The chemical problem posed by this STAS domain-containing protein from Methanomicrobiales is one of mixed character: hydrophobic side chains on its helices lie among hydroxyl groups and charges, and an antibody Fv must cover the former without stranding the latter away from water. All structures and effects described here come from computational prediction of the interface, not from measurement.

Target: MTSENTEINLLHTLRKEAGSALKVDIWYEGEIWVFHPVGSIDTGTCGDLEVTLIEGIQQGMRWIVLDMTDVRYISSAGIRVLILGAKTLKQKNGELKLSTLNKTVEEIIQMTGLKKVIPVYPDNQSAIHSFSTKE

Starting Fv: VH: QVQLVQSGAEVKKPGASVKVSCKASGYTEDFDVMHWVRQAPGQGLEWMGRIDLDDGETKYAPRLQDRVTMTRDTSTSTVYMELSSLRSEDTAVYYCARQDTLSLEYWGQGTTVTVSS VL: DVVMTQSPLSLPVTLGQPASISCKSSQSLSLGQGLSLLNWFQQRPGQSPRRLIYETSNRSSGVPDRFSGSGSGTDFTLKISRVEAEDVGVYYCMQWSHFPPTFGQGTRLEIK

Predicted structure:
Amino acid sequence: MTSENTEINLLHTLRKEAGSALKVDIWYEGEIWVFHPVGSIDTGTCGDLEVTLIEGIQQGMRWIVLDMTDVRYISSAGIRVLILGAKTLKQKNGELKLSTLNKTVEEIIQMTGLKKVIPVYPDNQSAIHSFSTKE
Amino acid sequence: QVQLVQSGAEVKKPGASVKVSCKASGYTEDFDVMHWVRQAPGQGLEWMGRIDLDDGETKYAPRLQDRVTMTRDTSTSTVYMELSSLRSEDTAVYYCARQDTLSLEYWGQGTTVTVSS
Amino acid sequence: DVVMTQSPLSLPVTLGQPASISCKSSQSLSLGQGLSLLNWFQQRPGQSPRRLIYETSNRSSGVPDRFSGSGSGTDFTLKISRVEAEDVGVYYCMQWSHFPPTFGQGTRLEIK
């Protein structure tokens, strides 16, 4: 696969879902993809995130940062999507990381114990950098 | 399926300690937080605390924190709850309950602890 | 600690009729935008608690659709649209929006 063709296909897919309940902006830096959902991740919206994540992984994405800057809260349904995404990436030797949680979402994530399986970073750059510091 | 199996009933004297075990089996891979909840005879449910199976981090109910200790053995997927300085009002059924995201979905069968002179 | 108050404490119901159980919290359970960590548990005689409802209104797997949860803020309700003989037991609400988690005192449902 080539990253340019994959990006074009993903952007076309996102435009076809423009009427969805959750807007997800996608960009990349090298081999690292950044997903930026805008709004709450709950029962009514988590399906949009799930489809976007799984399609990206099927198209070859392996290193994904989920930028939570504009996520106001997350429910159990949203948390299960994060778990599914993390597991799917792990099975393909990839990884999901989170960045920029607000206080409410951070407390929810802490309550679930999810930080132990999905690393959390203060911003996109520290999350992106973390993929290269172990090599 | 997730299953939680607890140790058997205990009879203790006031001032003693009790240690109840809870062994988890089934799917436990991504995160594993176990809670303890007790129920005195004819009474409601009281949350006692929780322990993270992976790193051993604990949080206890403020009313019990001086007397309760929770530990784990990751090799056997087992958690332990120890309650010290037992009193007659500690007579209860003690349940372990496994956290599922933001709730307690799976419960053990309960362990009866009787504190009597 | 957040006090959870259930009413009624005893609920005799004719088989096949609806039942409604109230749970009120001493503080709002809202974590923002409609999320409240309010759970309902059923404890049948001689059994461990079983989760019925989580996050106010989501039914656990295997729970019949005659059970429904609703509410927001400080006021929450569990409804059973048609009570069956197997529904006998004690029902507890539990909040986890605030530390520590706390339970209501329970509502005993009986067939009269």
């Amino acid at each position: 696969m080539t990253s340019e063709n994959t990006e074009i296909n993903l952007l076309h897919t996102l435009r076809k879902e423009a009427g969805s309940a959750l807007k997800v902006d996608i960009w990349y830096e090298g081999e690292i993809w950044v997903f930026h959902p805008v709004g709450s991740i709950d029962t009514g919206t988590c399906g949009d995130l799930e489809v976007t994540l799984i399609e990206g992984i099927q198209q070859g994405m392996r290193w994904i940062v989920l930028d939570m800057t504009d996520v106001r809260y997350i429910s159990s349904a949203g948390i299960r999507v994060l778990i599914l995404g993390a597991k799917t990436l792990k099975q393909k030797n990839g990884e999901l990381k989170l960045s920029t949680l607000n206080k409410t979402v951070e407390e929810i994530i802490q309550m679930t114990g999810l930080k132990k399986v999905i690393p959390v970073y203060p911003d996109n750059q520290s999350a992106i950098h973390s993929f290269s510091t172990k090599e | 399926q997730v299953q939680l199996v607890q140790s058997g009933a205990e009879v203790k004297k006031p001032g003693a300690s009790v240690k109840v075990s809870c062994k988890a089996s089934g799917y436990t891979e991504d995160f594993d937080v176990m809670h303890w909840v007790r129920q005195a005879p004819g009474q409601g449910l009281e949350w006692m605390g929780r322990i993270d199976l992976d790193d051993g981090e604990t949080k206890y109910a403020p009313r019990l924190q001086d007397r309760v200790t929770m530990t784990r053995d990751t090799s056997t997927s087992t958690v332990y709850m120890e309650l010290s300085s037992l009193r007659s009002e500690d007579t209860a059924v003690y349940y372990c309950a496994r956290q599922d995201t933001l709730s307690l979905e799976y419960w053990g069968q309960g362990t009866t602890v009787t504190v009597s002179s | 600690d957040v006090v959870m108050t259930q009413s009624p404490l005893s609920l005799p119901v004719t088989l096949g009729q609806p039942a409604s159980i109230s749970c009120k919290s001493s503080q709002s359970l809202s974590l923002g935008q409609g999320l409240s960590l309010l759970n309902w548990f059923q404890q049948r005689p001689g059994q461990s608690p079983r989760r019925l409802i989580y996050e106010t209104s989501n039914r656990s797997s295997g729970v019949p659709d005659r059970f429904s949860g609703s509410g927001s803020g400080t006021d929450f309700t569990l409804k059973i649209s048609r009570v069956e003989a197997e529904d006998v037991g004690v029902y507890y609400c539990m909040q986890w929006s605030h530390f520590p988690p706390t339970f209501g005192q329970g509502t005993r449902l009986e067939i009269k």

Numbering runs sequentially along each chain. At the start, CDR-H3 lies against target I79, R80, I108 and T112, CDR-H2 aspartates pair with target K116, and the light chain meets target Y73, S76 and M111. Each trial modifies the best design so far, the incumbent.

In trial 1, predicted binding with heavy-chain T101L/light-chain L31R improves greatly. In CDR-H3, leucine gives up threonine's hydrogen bond to target S76 but rests against S76, I79 and R80. In CDR-L1, arginine replaces a glancing contact with target T104 and I108 by a salt bridge to E107. Either added nonpolar surface or the new ion pair could account for the gain, and both substitutions are carried forward.

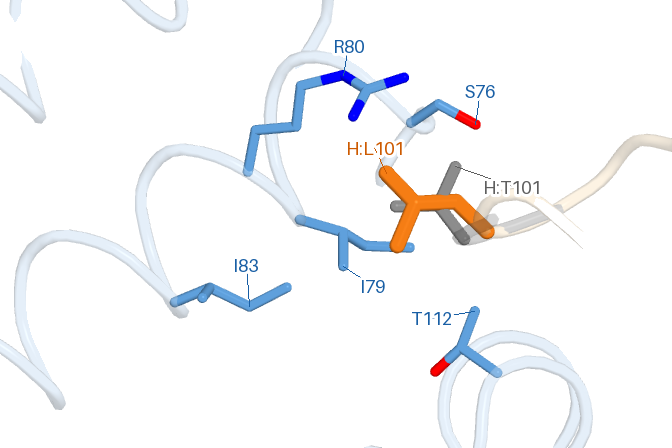
Heavy-chain T101L beside target S76, I79 and R80, with the old side chain gray, the new one orange and target residues blue. These views use one predicted model apiece and draw its polar contacts as dashes; the text counts only contacts that most of the models share.

When trial 2 introduces heavy-chain Q99Y/light-chain R31Y, predicted binding is severely weakened. The glutamine in CDR-H3 had hydrogen-bonded to the backbone of target M111, and the arginine had paired with target E107. The variant cannot be placed reliably on the target, so what the tyrosines do is unknown.

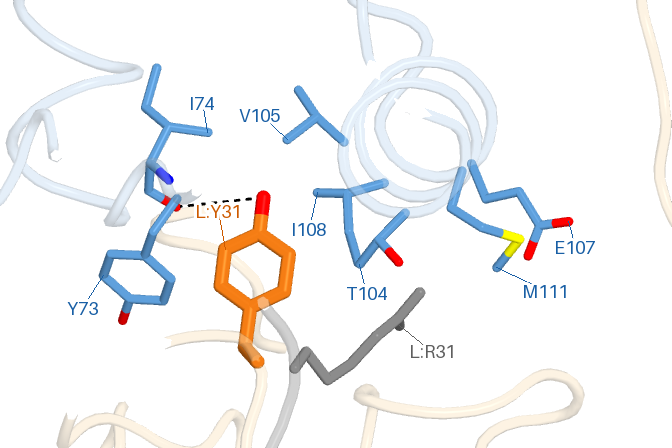
Light-chain R31Y with target Y73, T104, E107 and I108.

The modelled interaction of light-chain R31Y alone, in trial 3, loses strength against the incumbent. Tyrosine lies on target T104 and I108 in place of the salt bridge to E107, and either the missing charge or the ring's shape may be responsible. The milder loss suggests that heavy-chain Q99Y adds to the damage in trial 2.

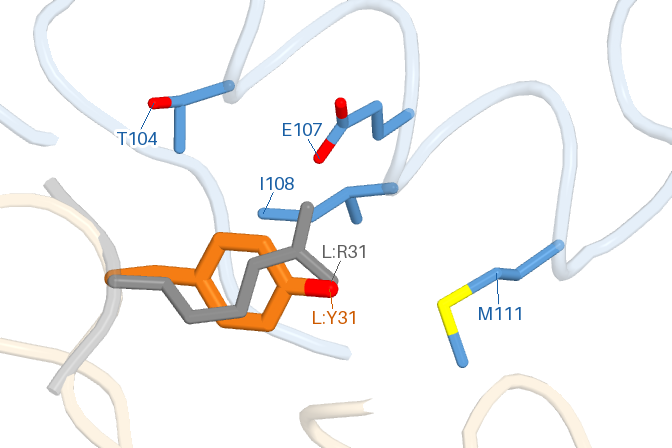
Light-chain R31Y with target T104, E107, I108 and M111.

In trial 4, light-chain G34R/W96L behaves as a badly compromised binder in the prediction. Arginine adds packing and a hydrogen bond at target Y73, but neighbouring light-chain L35 loses its hold on target Y73 and S75. In CDR-L3, leucine scarcely reaches target M111, which the broad tryptophan ring had covered. The new bond apparently cannot repay the packing lost.

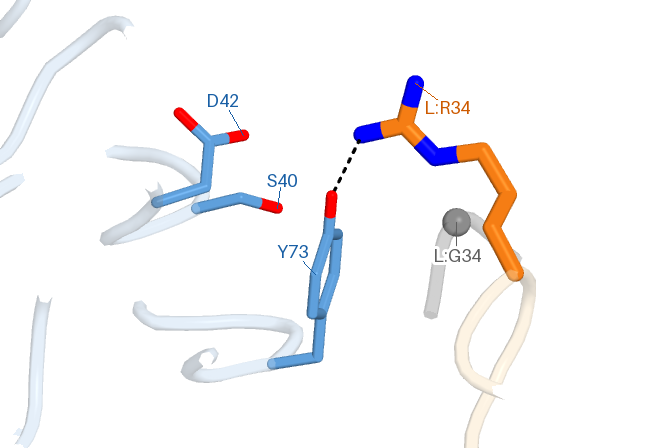
Light-chain G34R with target S40, D42 and Y73.

Heavy-chain L101F, in trial 5, is predicted to perform far worse than the incumbent. The ring keeps target S76 and R80 but exchanges I79 for I83. Heavy-chain D100 also loses its salt bridge to target R80, and heavy-chain F31 shifts from target L114 to I83, suggesting that the rigid ring is accommodated at its neighbours' expense.

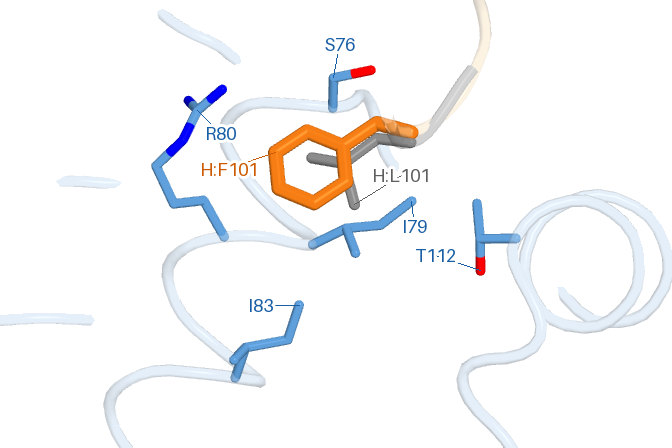
Heavy-chain L101F with target S76, I79, R80 and I83.

Computed binding with heavy-chain R50S/light-chain G34A worsens in trial 6. Serine gives up the arginine's marginal contact with target M111, while alanine's methyl group settles against target Y73. These small contact changes do not explain the loss.

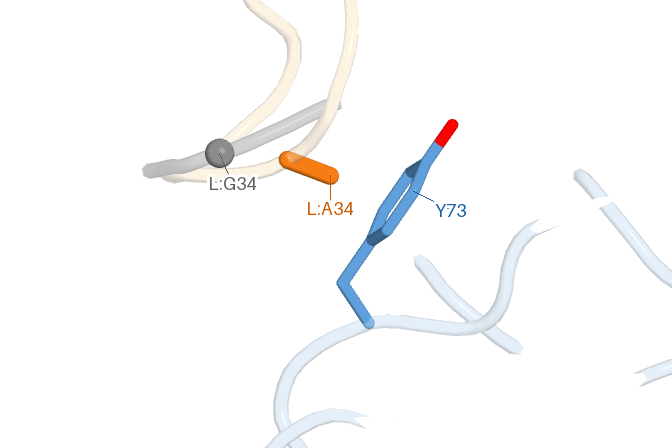
Light-chain G34A with target Y73.

When light-chain E55H is introduced in trial 7, predicted binding is sharply weakened. This CDR-L2 glutamate hydrogen-bonds to both the backbone and the side chain of target S76, a double role well suited to a carboxylate. Histidine probably cannot reproduce it, although the variant yields no dependable bound structure to inspect.

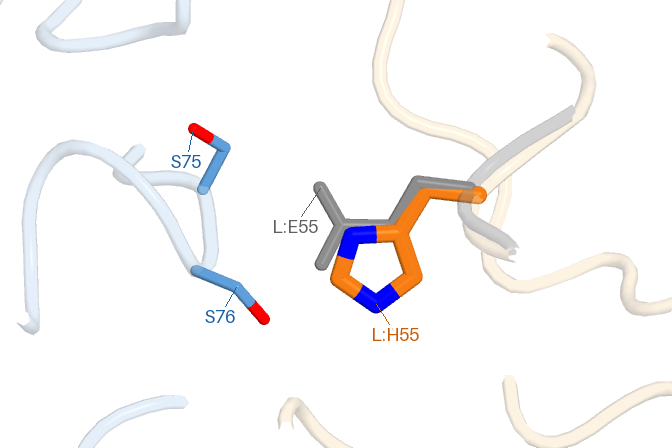
Light-chain E55H, laid onto the earlier design's pose, with target S75 and S76.

In trial 8, the modelled interaction of light-chain Q33G gains strength over the incumbent. Glutamine had hydrogen-bonded to target R72 and glycine makes no lasting contact, so the contacts offer no explanation. Glycine may allow CDR-L1 a more comfortable backbone conformation, and an exposed hydrogen bond is often worth little in competition with water. The substitution is kept.

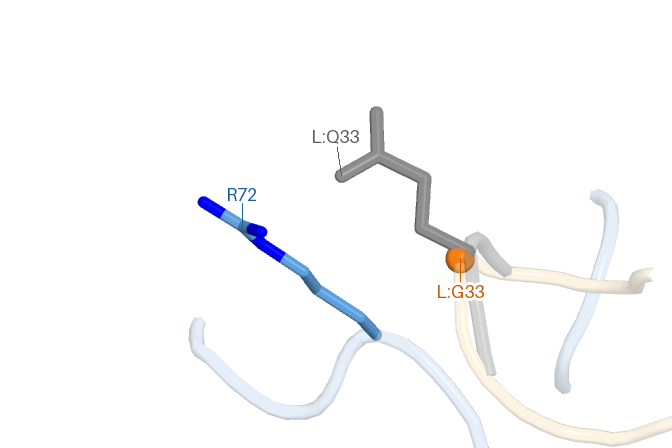
Light-chain Q33G with target R72.

Light-chain G32P/N58L, in trial 9, is predicted to be a much poorer binder. Proline presses on target T104, while light-chain position 58 only grazes target T43 with either side chain. Although the heavy chain gains contact with target T112, heavy-chain L102 loses target I79, and light-chain L35 and L37 lose target I108 and M111, respectively. A loop constrained by proline could disturb this packing, but its effect is not isolated.

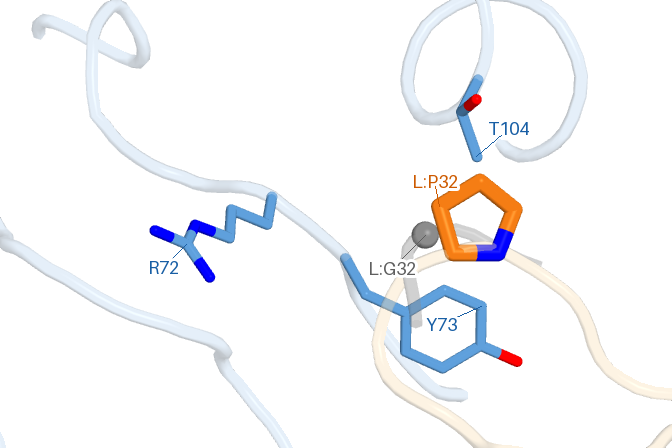
Light-chain G32P with target R72, Y73 and T104.

In trial 10, heavy-chain D52E/L102W performs far worse than the incumbent in the computation. The aspartate had paired with target K116, and the leucine had nestled among target I79, I108, M111 and T112. No trustworthy arrangement of the complex emerges. Tryptophan may be too large for that space, though the longer acid could also contribute.

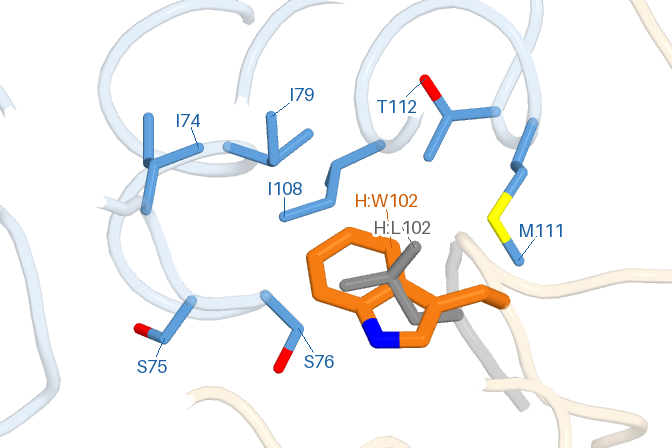
Heavy-chain L102W with target I79, I108, M111 and T112.

Predicted binding with heavy-chain V33F/light-chain R31L improves in trial 11. In CDR-H1, where valine had no stable contact, phenylalanine reaches target G113, whose lack of a side chain lets a ring approach the backbone. The light-chain position returns to leucine, trading the salt bridge with target E107 for packing on I108. That ion pair is therefore dispensable here, though neither substitution can be credited separately. Both enter the incumbent.

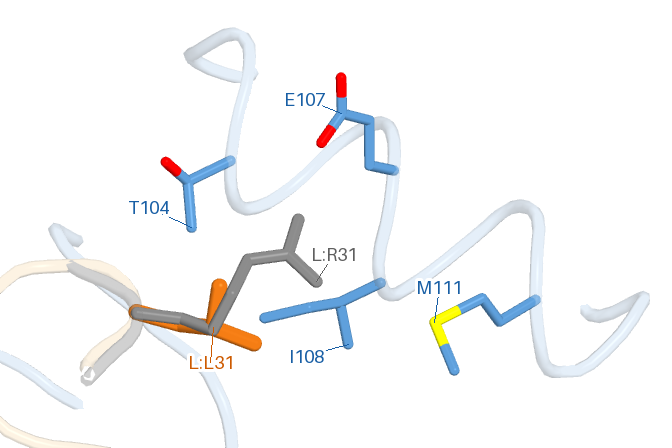
Light-chain R31L with target T104, E107, I108 and M111.

When trial 12 introduces heavy-chain L102V, computed binding is greatly weakened. Valine retains target M111 but loses I79, I108 and T112, and heavy-chain D54 loses its salt bridge to target K116. Shorter and branched closer to the backbone, valine seems unable to fill the space that leucine occupies.

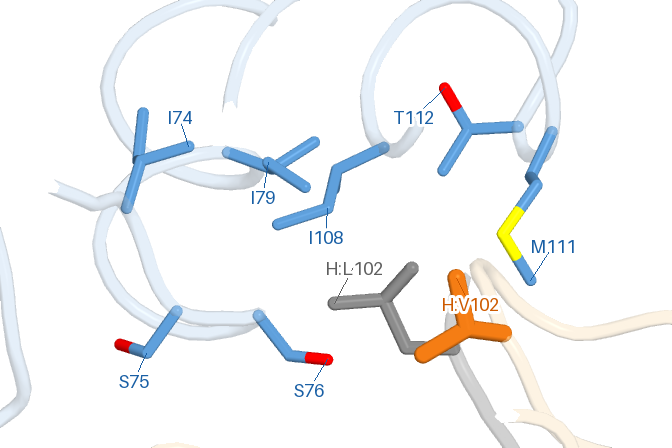
Heavy-chain L102V with target I79, I108, M111 and T112.

The predicted interaction of heavy-chain F31W/D54F loses strength in trial 13. Tryptophan keeps target I83, L114 and V117 but lacks phenylalanine's contacts with T112 and G113. The new CDR-H2 ring lies along target K116 without the aspartate's complementary charge. A salt bridge gained between heavy-chain E29 and target K87 appears insufficient compensation.

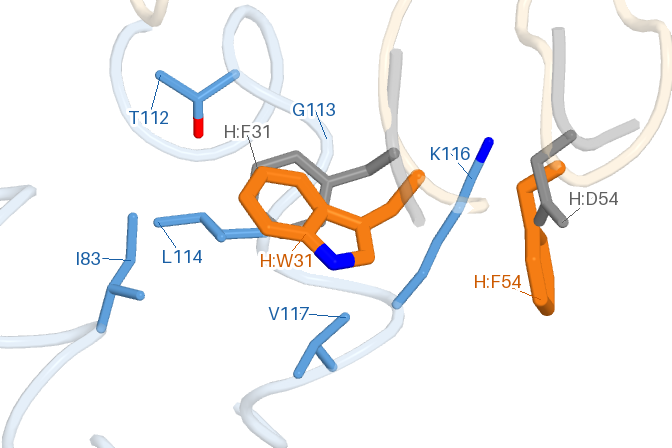
Heavy-chain F31W/D54F with target I83, T112, G113, L114, K116 and V117.

In trial 14, heavy-chain L102F behaves as a severely compromised binder in the model. The ring retains target I108, M111 and T112, but leaves I79 and meets S75 and S76. New contacts elsewhere do not rescue it. Taken with the valine and tryptophan variants, this suggests a space that selects for leucine's shape as well as its hydrophobicity.

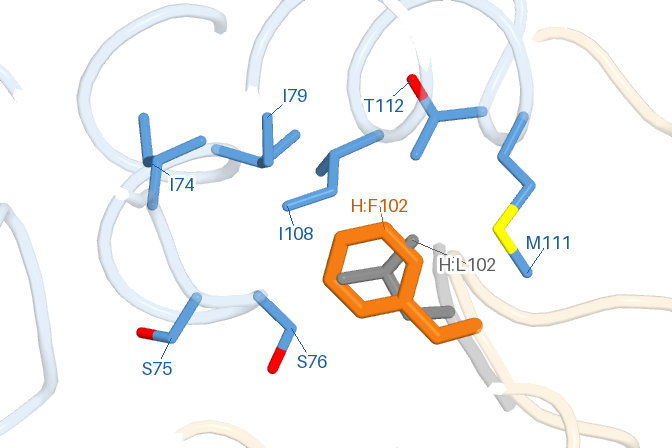
Heavy-chain L102F with target S75, S76, I79, I108, M111 and T112.

Heavy-chain F33L/L101M, in trial 15, is expected to perform much worse than the incumbent. The CDR-H1 leucine touches target T112 instead of G113, while methionine preserves the contacts with target S76, I79 and R80 and adds I83. Losing the flat ring or having to order a flexible methionine might be costly, but the contacts do not settle which.

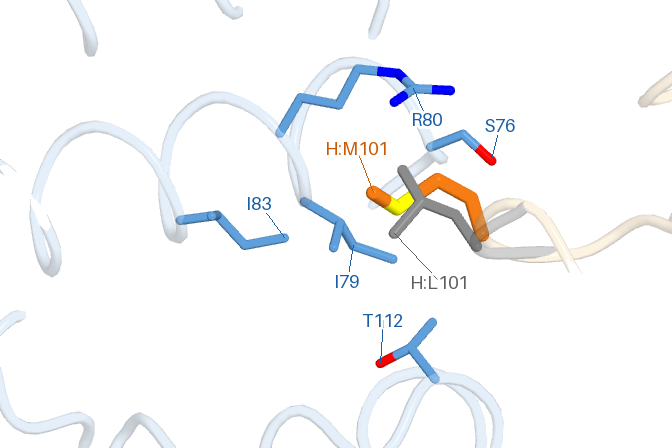
Heavy-chain L101M with target S76, I79, R80 and I83.

In trial 16, modelled binding with light-chain L35V/W96L worsens greatly. Valine keeps target Y73 but no longer reaches S75, and the CDR-L3 leucine again only brushes target M111. Heavy-chain D54 loses its ion pair with target K116 as heavy-chain E29 gains one with target K87. Both variants containing light-chain W96L fare badly, which implicates the loss of tryptophan without isolating it.

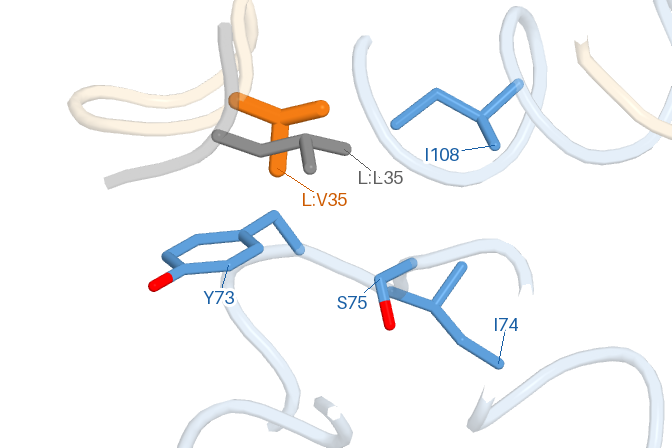
Light-chain L35V with target Y73, I74, S75 and I108.

When light-chain G32T is introduced in trial 17, predicted binding is weakened. Glycine had only skimmed target R72, Y73 and T104, whereas threonine packs against T104 and hydrogen-bonds to it. Added contacts do not account for a loss. As the proline variant also suggests, this part of CDR-L1 may need glycine's conformational freedom.

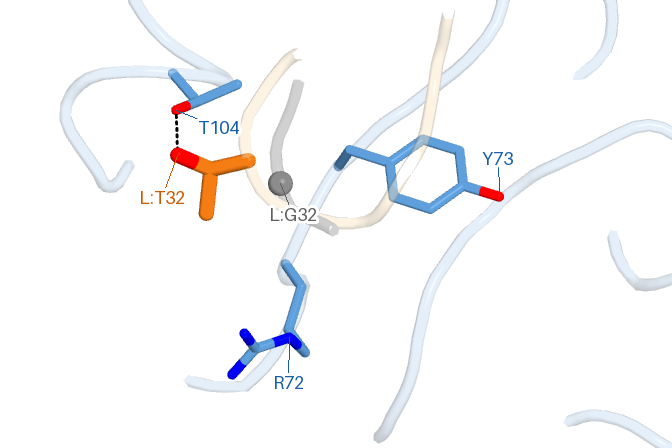
Light-chain G32T with target R72, Y73 and T104.

The best design overall is the incumbent from trial 11, which carries heavy-chain V33F/T101L and light-chain Q33G and is predicted to bind far better than the start.

Final Fv: VH: QVQLVQSGAEVKKPGASVKVSCKASGYTEDFDFMHWVRQAPGQGLEWMGRIDLDDGETKYAPRLQDRVTMTRDTSTSTVYMELSSLRSEDTAVYYCARQDLLSLEYWGQGTTVTVSS VL: DVVMTQSPLSLPVTLGQPASISCKSSQSLSLGGGLSLLNWFQQRPGQSPRRLIYETSNRSSGVPDRFSGSGSGTDFTLKISRVEAEDVGVYYCMQWSHFPPTFGQGTRLEIK

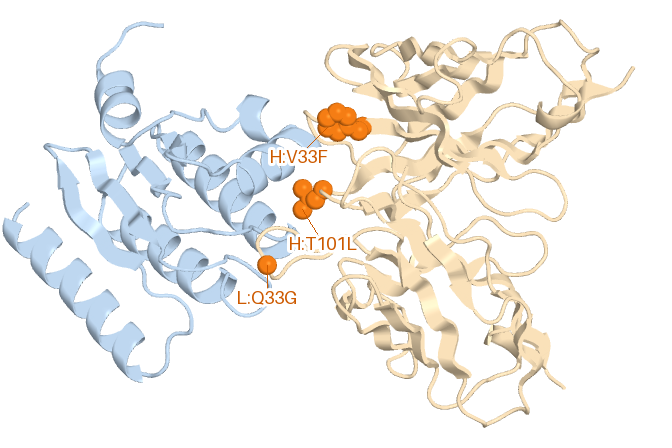
The whole final complex, with the target pale blue, the binder pale orange and side chains that differ from the start as orange spheres.

The predictions favor a closely fitted hydrophobic centre: leucine at heavy-chain 102 among target I79, I108, M111 and T112, and leucine at heavy-chain 101 against target S76, I79 and R80. Aromatic rings flank it, with heavy-chain F31 over target I83, L114 and V117, heavy-chain F33 on target G113, and light-chain W96 on target M111, although the evidence for these rings comes from paired substitutions. Light-chain L31, L35 and L37 complete the packing.

Among polar groups, the predictions favor a carboxylate at light-chain 55 for target S76. The best design also retains heavy-chain Q99 for the backbone of target M111, heavy-chain D100 for target R80, and heavy-chain D52, D54 and D55 around target K116. Glycine is preferred at light-chain 32 and 33. The changes to avoid are aromatic rings at heavy-chain 101 or 102, a shorter side chain at heavy-chain 102, and new peripheral contacts obtained at the cost of the central packing.